Interface variants of a minibinder against hydrogenase maturation protease

The target was a hydrogenase maturation protease from Synechococcales.

Target sequence: MSLNLLVVIGAGALPELQMSAACRSLANEFGAVLLEEGCGLAPHPLLRELTSEISASKALTLLRLSGDAGVDESGEGSWLEALAAWRIPVLMLAQPRADGRFAGIVPASVAFARALNLSLLGLVQLGGEWDVPKRRTDGLPWCGCLQGPDDDPRGLISCLQHRQEVLARGEAAGSV

Starting binder sequence: SAEVAAALDAIFDEVARGFEEFLRAVADSDDDDEQEHFRNWRQGFLRLFQRILEAFQRNGLGGNPNAKAAERIIAAIQQ

Backbone model:
């Protein structure tokens, strides 16, 4: 049974205001219900509660996680490990440095997600100049970028919806 | 049992490749604020390699070269 749930994390802990604004924009464009939780909470009990509460709603639920999803703060494993075990799709946000490069936490986060076989939709750049040639060649699963309040994210949303469909087909094929 | 060994070898190879990519990212980082996050994420890899080693052992494959490699990686992370 698939969940109508998408979890949004930072590649490392991102500034809360920028993360919140990005998630509100995404939820608005998806027509999703936005929930916010911290990575300090134990992931399995919360996911169990969420899945029992996510009914046959037609709207997607978007869960924003604050903090570092790769850290095992609860003693029951990290949020990333739990999300991989529950096969919940994840979108990762990354903020570039002022010089346009990304901190090592970004490729490190993707490497860990890949090792977990996480259902990763991809990586979205949060702000900064979007350098298409560099993004196409750095080996990271970029979907696009979110710039700011004047940004039109519909192209990004189309990409994410396509990636979600591809993941769903891959999960079905891999299960056989 | 050859199918189980091949499946476990494939899982080990994916995690080891991810760990190698992770170590490169750590080595290229000059941001002190990231070092605590890297230490914590390294513990995530420790848990992954422990699960892989246990899977090899449960299936009587503790002598497999990748099971032995997992043991060495676990020891290195714990030192």
């Amino acid at each position: 049974m698939s969940l109508n749930l998408l979890v949004v994390i930072g590649a490392g802990a991102l500034p809360e205001l920028q993360m919140s604004a990005a998630c509100r924009s995404l939820a608005n464009e998806f027509g999703a219900v936005l929930l916010e939780e911290g990575c300090g909470l134990a992931p399995h009990p919360l996911l169990r509660e969420l899945t029992s509460e996510i009914s046959a709603s037609k709207a997607l639920t978007l869960l924003r996680l604050s903090g570092d999803a790769g850290v095992d703060e609860s003693g029951e494993g990290s949020w990333l490990e739990a999300l991989a075990a529950w096969r919940i799709p994840v979108l990762m946000l990354a903020q570039p440095r002022a010089d346009g490069r990304f901190a090592g936490i970004v490729p490190a986060s993707v490497a860990f997600a890949r090792a977990l076989n996480l259902s990763l939709l991809g990586l979205v750049q949060l702000g900064g100049e979007w350098d298409v040639p560099k993004r196409r060649t750095d080996g990271l699963p970029w979907c696009g970028c979110l710039q700011g309040p004047d940004d039109d994210p519909r192209g990004l949303i189309s990409c994410l919806q396509h990636r979600q469909e591809v993941l769903a087909r891959g999960e079905a094929a891999g299960s056989v | 049992s050859a199918e189980v060994a091949a499946a476990l070898d494939a899982i080990f190879d994916e995690v080891a490749r991810g760990f190698e990519e992770f170590l490169r990212a750590v080595a290229d980082s000059d941001d002190d604020d990231e070092q605590e996050h890297f230490r914590n994420w390294r513990q995530g890899f420790l848990r992954l390699f422990q699960r892989i080693l246990e899977a090899f052992q449960r299936n009587g494959l503790g002598g497999n070269p990748n099971a032995k490699a997992a043991e060495r990686i676990i020891a290195a992370i714990q030192q």

All structures and changes in binding described here were predicted by a computational model, and none was measured.

The starting binder served as the template for G18N+L48F+R51V. Binder G18 had grazed target A111, L48 had rested on target A115 and L116, and R51 had formed a salt bridge with target E81. Predicted binding was much weaker. The candidate could not be placed reliably on the target, so crowding by phenylalanine and loss of the charge pair were only possible explanations.

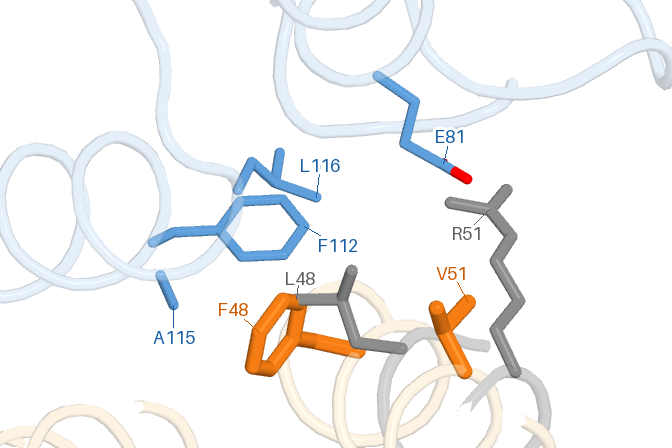
L48F+R51V beside target E81, F112, A115 and L116, with old side chains in gray, new ones in orange and target residues in blue. Only one of the repeated predictions is pictured each time, with dashes for its possible hydrogen bonds; only those that persist from model to model count as bonds in the text.

D31L+R47K+R51N altered a loop aspartate near target R97 and two helix 2 arginines, both paired with target E81 and R47 also with target D72. These edits were predicted to weaken binding. No dependable complex emerged, but lysine, although still positive, may not have reproduced arginine's contacts, and asparagine could form no salt bridge.

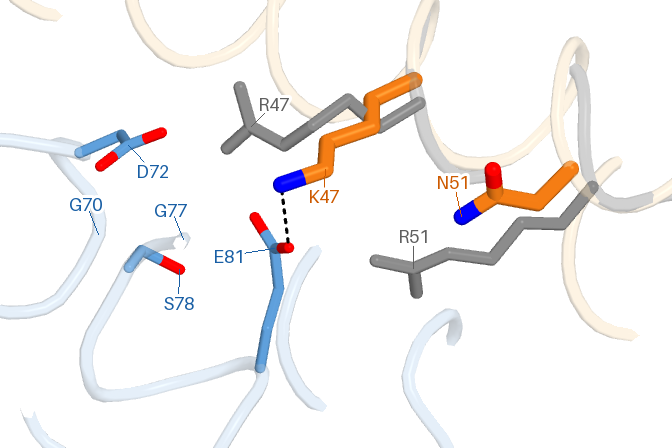
R47K+R51N with target D72, S78 and E81.

In E34Y+R51F, aromatic rings replaced the partner of target E81 and a loop glutamate that had touched target A103 and I105, hydrogen bonding to the latter's backbone. The pair was expected to hurt binding. Its geometry remained uncertain, though giving up polar interactions at both sites was a plausible cost.

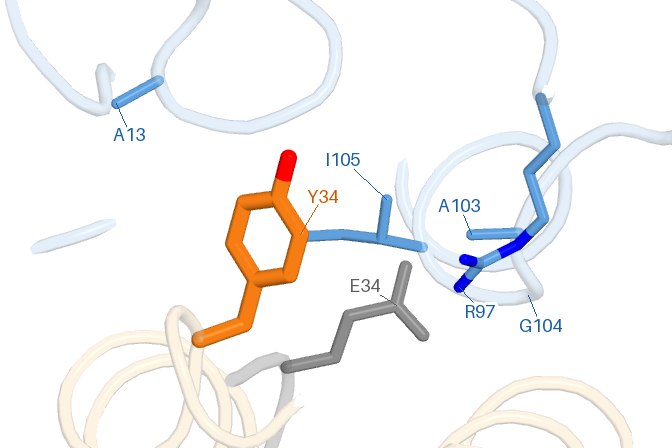
E34Y near target A103, G104 and I105.

F38Y+F45I+R47P changed helix 2, where F38 had lain against target G104, I105 and A108, F45 against target F112 and A115, and R47 against target D72 and E81. Predicted binding weakened sharply, and no trustworthy arrangement was found. Proline lacks a backbone amide hydrogen and may have disrupted the helix, but its effect was not isolated.

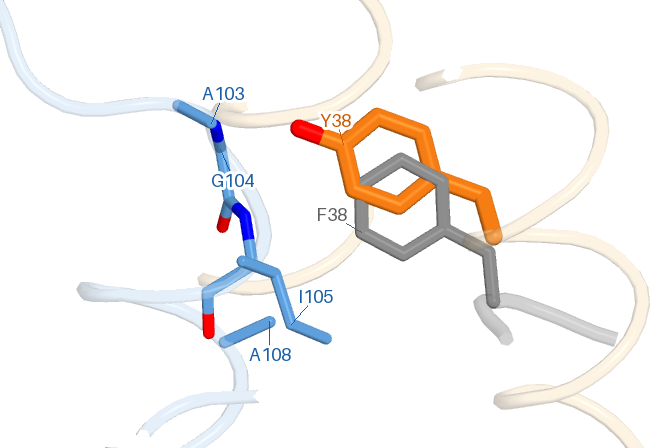
F38Y beside target G104, I105 and A108.

The next candidate carried E21I+E34P+F45D. Binder E21 had brushed target A111 and R114, E34 had bonded to the backbone of target I105, and F45 had covered target F112 and A115. The combination was predicted to weaken binding greatly. New contacts could not be assigned, although placing a charged aspartate against a nonpolar patch was probably costly.

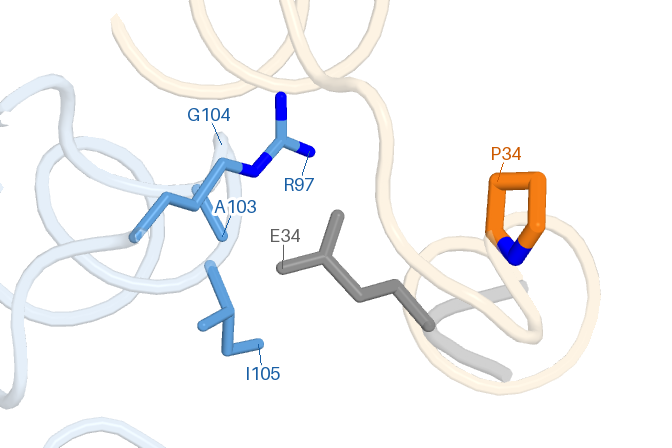
E34P, overlaid on the template's pose, with target A103, G104 and I105.

V15Y+A25S+L48K replaced nonpolar residues: V15 at the edge of target A115, A25 on target P107 and A108, and L48 on target A115 and L116. This candidate was expected to hurt binding badly. Its position was unresolved, but a hydroxyl and a positive charge seemed poorly suited to those hydrophobic surfaces.

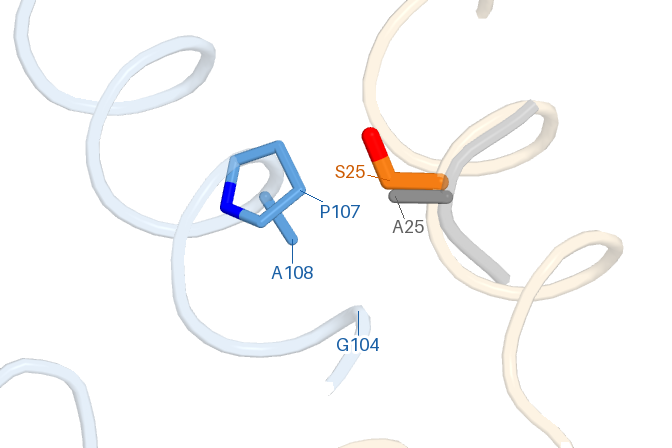
A25S with target G104, P107 and A108.

D30W+F38Q+L48V edited the salt-bridge partner of target R97, the ring on target G104, I105 and A108, and the leucine on target A115 and L116. Predicted binding was weaker. Without a reliable complex, the lost charge pair and reduced hydrophobic coverage remained tentative causes.

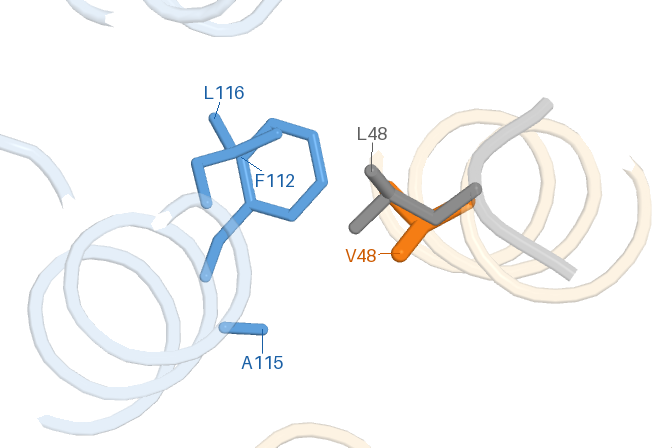
L48V beside target F112, A115 and L116.

E14R+E34N replaced a helix 1 glutamate with no consistent target contact and the loop glutamate beside target A103 and I105. Predicted binding was much stronger, and this candidate became the template. Binder R14 hydrogen bonded to the backbone of target A115 and touched target N117, while N34 bonded to the backbone of target A13 and stayed against target I105. Binder D31 now met target A103, and H37 met target G12 and A13, although the H37 hydrogen bond to target D68 and the R47 salt bridge to target D72 were lost. Backbone bonds at two separate sites may have anchored the binder, but neither edit was tested alone.

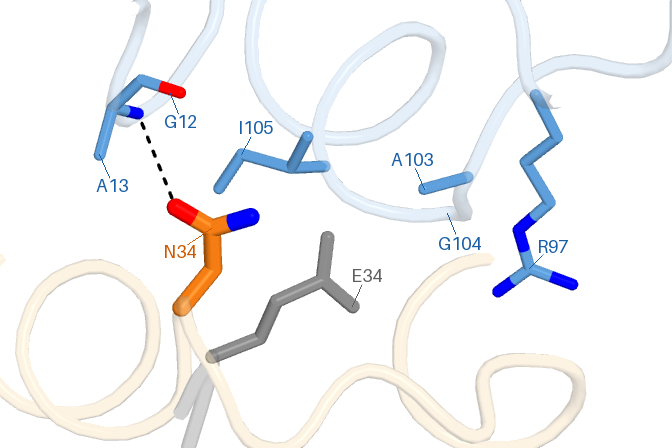
E34N among target G12, A13, A103 and I105.

On this template, R14I+H37A changed the arginine at target A115 and N117 and the histidine lying against target G12, A13, D68 and I105. The edits were predicted to weaken binding. Both new residues made only glancing contact, and the hydrogen bonds from binder N34 to target A13 and binder N40 to target D68 disappeared, suggesting that the effect spread to neighboring residues.

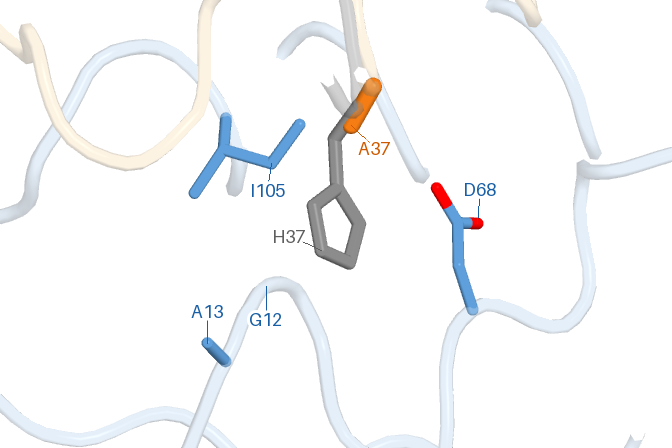
H37A with target G12, A13, D68 and I105.

E21R+H37A combined the same histidine edit with a charge reversal at E21, which in this template paired with target R114. Predicted binding was again weaker. Binder R21 sat near the like charge of target R114, and the same N34 and N40 hydrogen bonds were lost. Their loss in both candidates suggested that alanine at position 37 was too small to support them.

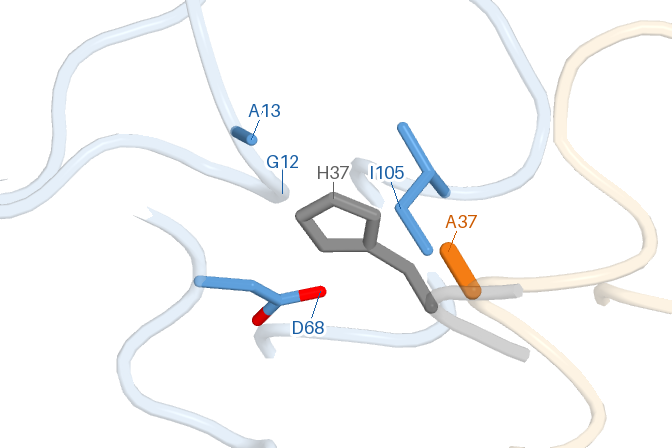
H37A in the E21R+H37A candidate, beside target G12, A13, D68 and I105.

A25V+N40Y enlarged the alanine on target P107 and A108 and the asparagine that had bonded to target D68 and touched target V71. The pair was expected to hurt binding severely. Binder V25 contacted target G104 and P107, Y40 kept target V71 but lacked the hydrogen bond, and N34 lost its bond to target A13. The missing polar contacts may have mattered, along with a shift of the binder's loop.

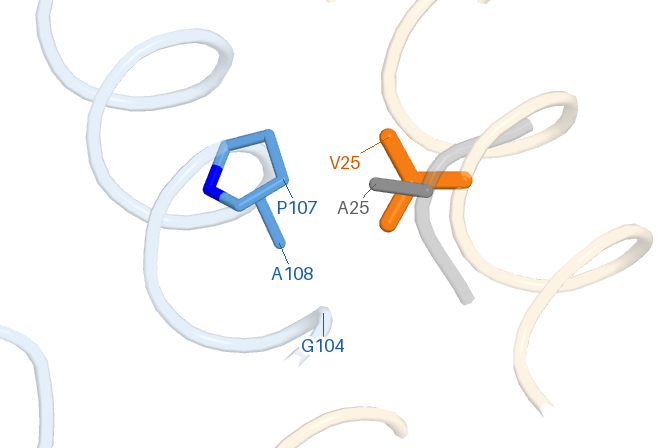
A25V near target G104, P107 and A108.

Before D30L+F38H+R47M, binder D30 had skimmed target R97, F38 had covered target G104, I105 and A108, and R47 had touched target D72 and paired with target E81. Predicted binding became far weaker. Binder L30 found no lasting partner, H38 retained only target I105, and M47 touched target E81 without a charge pair. A new bond from binder S29 to the backbone of target G104 apparently did not offset these losses.

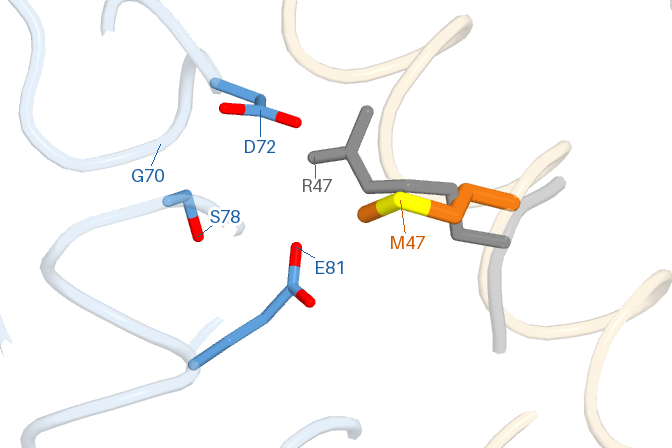
R47M with target D72, S78 and E81.

D31P+N34L changed the loop, where D31 had touched target A103 and N34 had engaged target A13 and I105. These edits were predicted to weaken binding substantially. Binder P31 made no stable contact, while L34 lay against target G104 and I105 without bonding to target A13. Binder H37 also left target G12 and A13, so nonpolar contact seemed a poor substitute for asparagine's hydrogen bond.

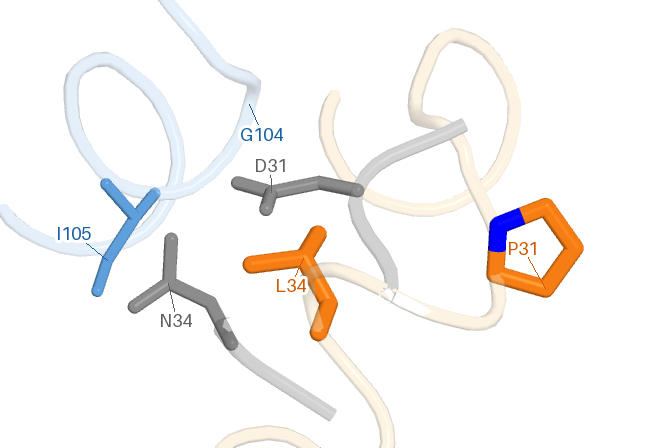
D31P+N34L beside target G104 and I105, with the template overlaid on the candidate's pose.

E21A+F45D+R51E replaced the salt-bridge partners of target R114 and E81, together with the ring on target F112 and A115. Predicted binding was much weaker, and the binder could not be positioned with confidence. Aspartate on a hydrophobic patch and glutamate facing target E81 were both likely liabilities.

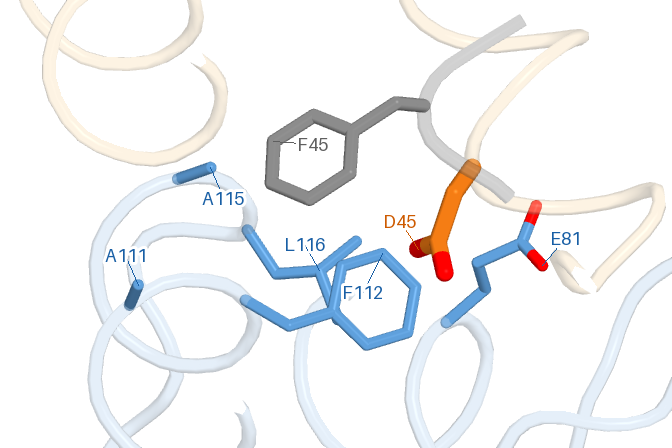
F45D, superimposed on the template's pose, with target A111, F112, A115 and L116.

In R14F+F22A+R47Q, the old residues had contacted target A115 and N117, target A108, and target D72 and E81, respectively. The combination was expected to hurt binding greatly. No reliable structure showed why, though the edits removed a hydrogen-bond donor, a packing ring and a paired charge at once.

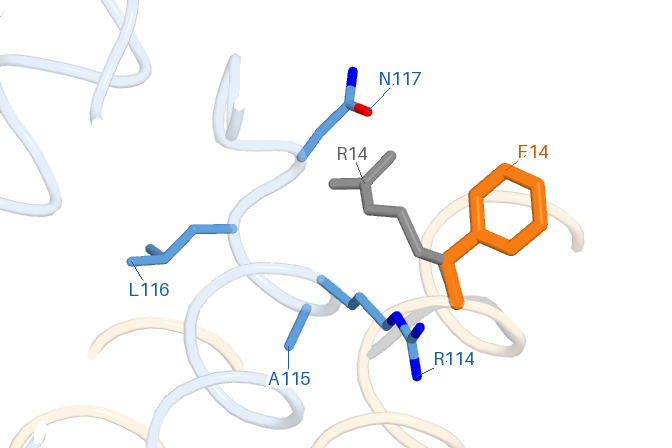
R14F, placed on the template's pose, near target R114, A115 and N117.

A25Q+S29I+N34W added bulk where A25 had met target P107 and A108, S29 had grazed target G104, and N34 had bonded to target A13. Predicted binding was far weaker. Binder Q25 kept only target P107, I29 settled against target G104, and W34 had no persistent contact. Despite new contacts elsewhere, binder D31 and H37 lost packing, suggesting that the loop region no longer fitted.

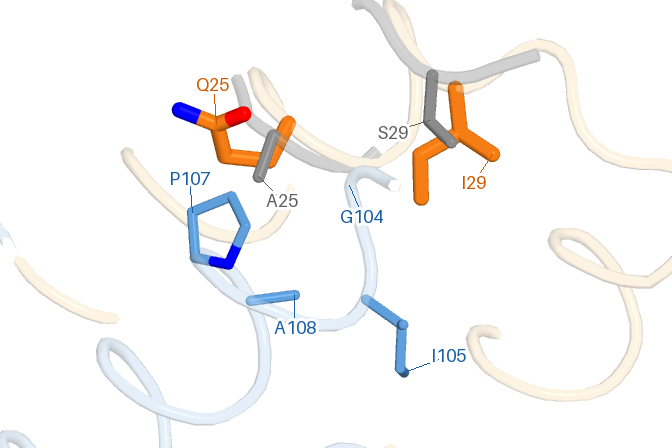
A25Q+S29I with target G104, I105, P107 and A108.

G18Q+H37Q+W41L spanned both helices. Binder G18 had scarcely reached target A111 and A115, and H37 had touched target G12, A13, D68 and I105. Binder W41 had bonded to target D68 and contacted target G70, I105, A108, S109 and F112. The edits were predicted to strengthen binding and were carried into a new template. Binder Q18 lay against target A111, R114 and A115, Q37 kept target I105, and L41 kept target A108, S109 and F112. Binder V15 gained contact with target A115, while R14 left target N117 and R51 lost its salt bridge. Closer packing of helix 1 may have outweighed the losses, but the edits' contributions could not be separated.

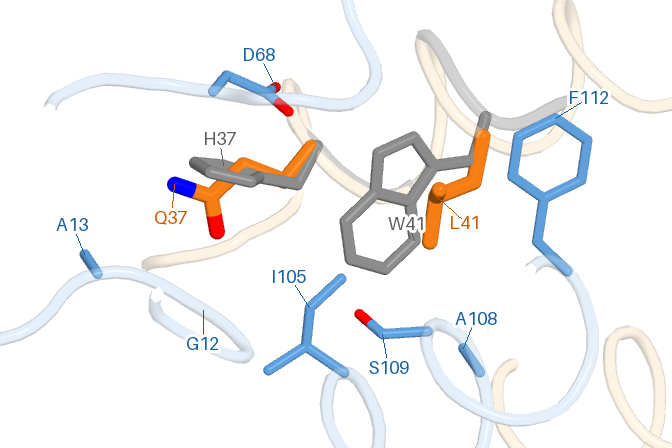
H37Q+W41L among target D68, I105, A108, S109 and F112.

A25L+E36F replaced the alanine on target P107 and A108 and a glutamate at the fringe of target D68. Predicted binding was essentially unchanged, and the template was retained. Binder L25 kept alanine's partners, F36 made no consistent contact, and R14 added a bond to the backbone of target R114. Position 25 thus appeared able to accommodate a larger residue.

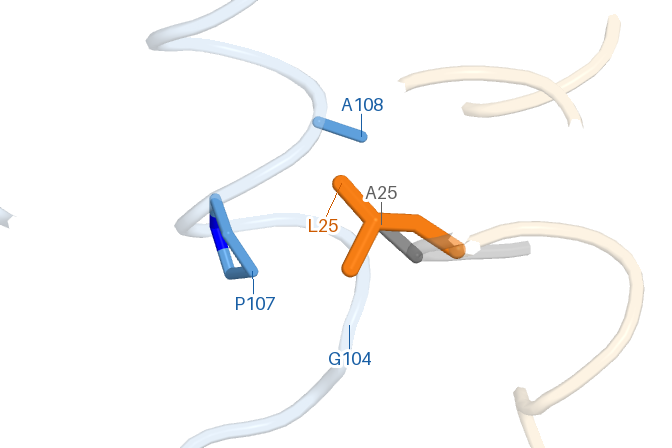
A25L beside target G104, P107 and A108.

The best design overall carried E14R+G18Q+E34N+H37Q+W41L, and its predicted binding was much stronger than that of the starting binder, with a confidently modelled interface.

Final binder sequence: SAEVAAALDAIFDRVARQFEEFLRAVADSDDDDNQEQFRNLRQGFLRLFQRILEAFQRNGLGGNPNAKAAERIIAAIQQ

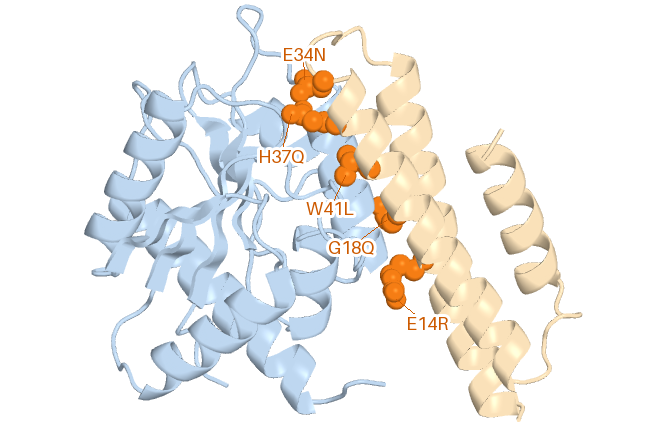
The final complex, with the target in pale blue, the binder in pale orange and side chains that differ from the start as orange spheres.

The predictions favored a hydrophobic binder face along the target helix from G104 to L116, supplied by binder V15, F22, A25, F38, L41, F45 and L48. Leucine was tolerated at position 25, and position 41 did not require tryptophan. Binder Q18 and Q37 packed beside this face, although their benefit was seen only together with L41. Around it, the predictions favored polar side chains with specific partners: binder R14 and N34 for the backbone of target A115 and A13, binder N40 for target D68, and binder D30 and R47 for the charges of target R97 and E81. The salt bridge from binder R51 appeared dispensable in the final design.

Because every candidate combined edits, what to avoid was inferred from groups of changes. The predictions disfavored charged or more polar residues at binder positions 38, 45 and 48, alanine at 37, bulky or nonpolar residues at 34, a positive charge at 21 facing target R114, and proline in the contact loop or helix 2.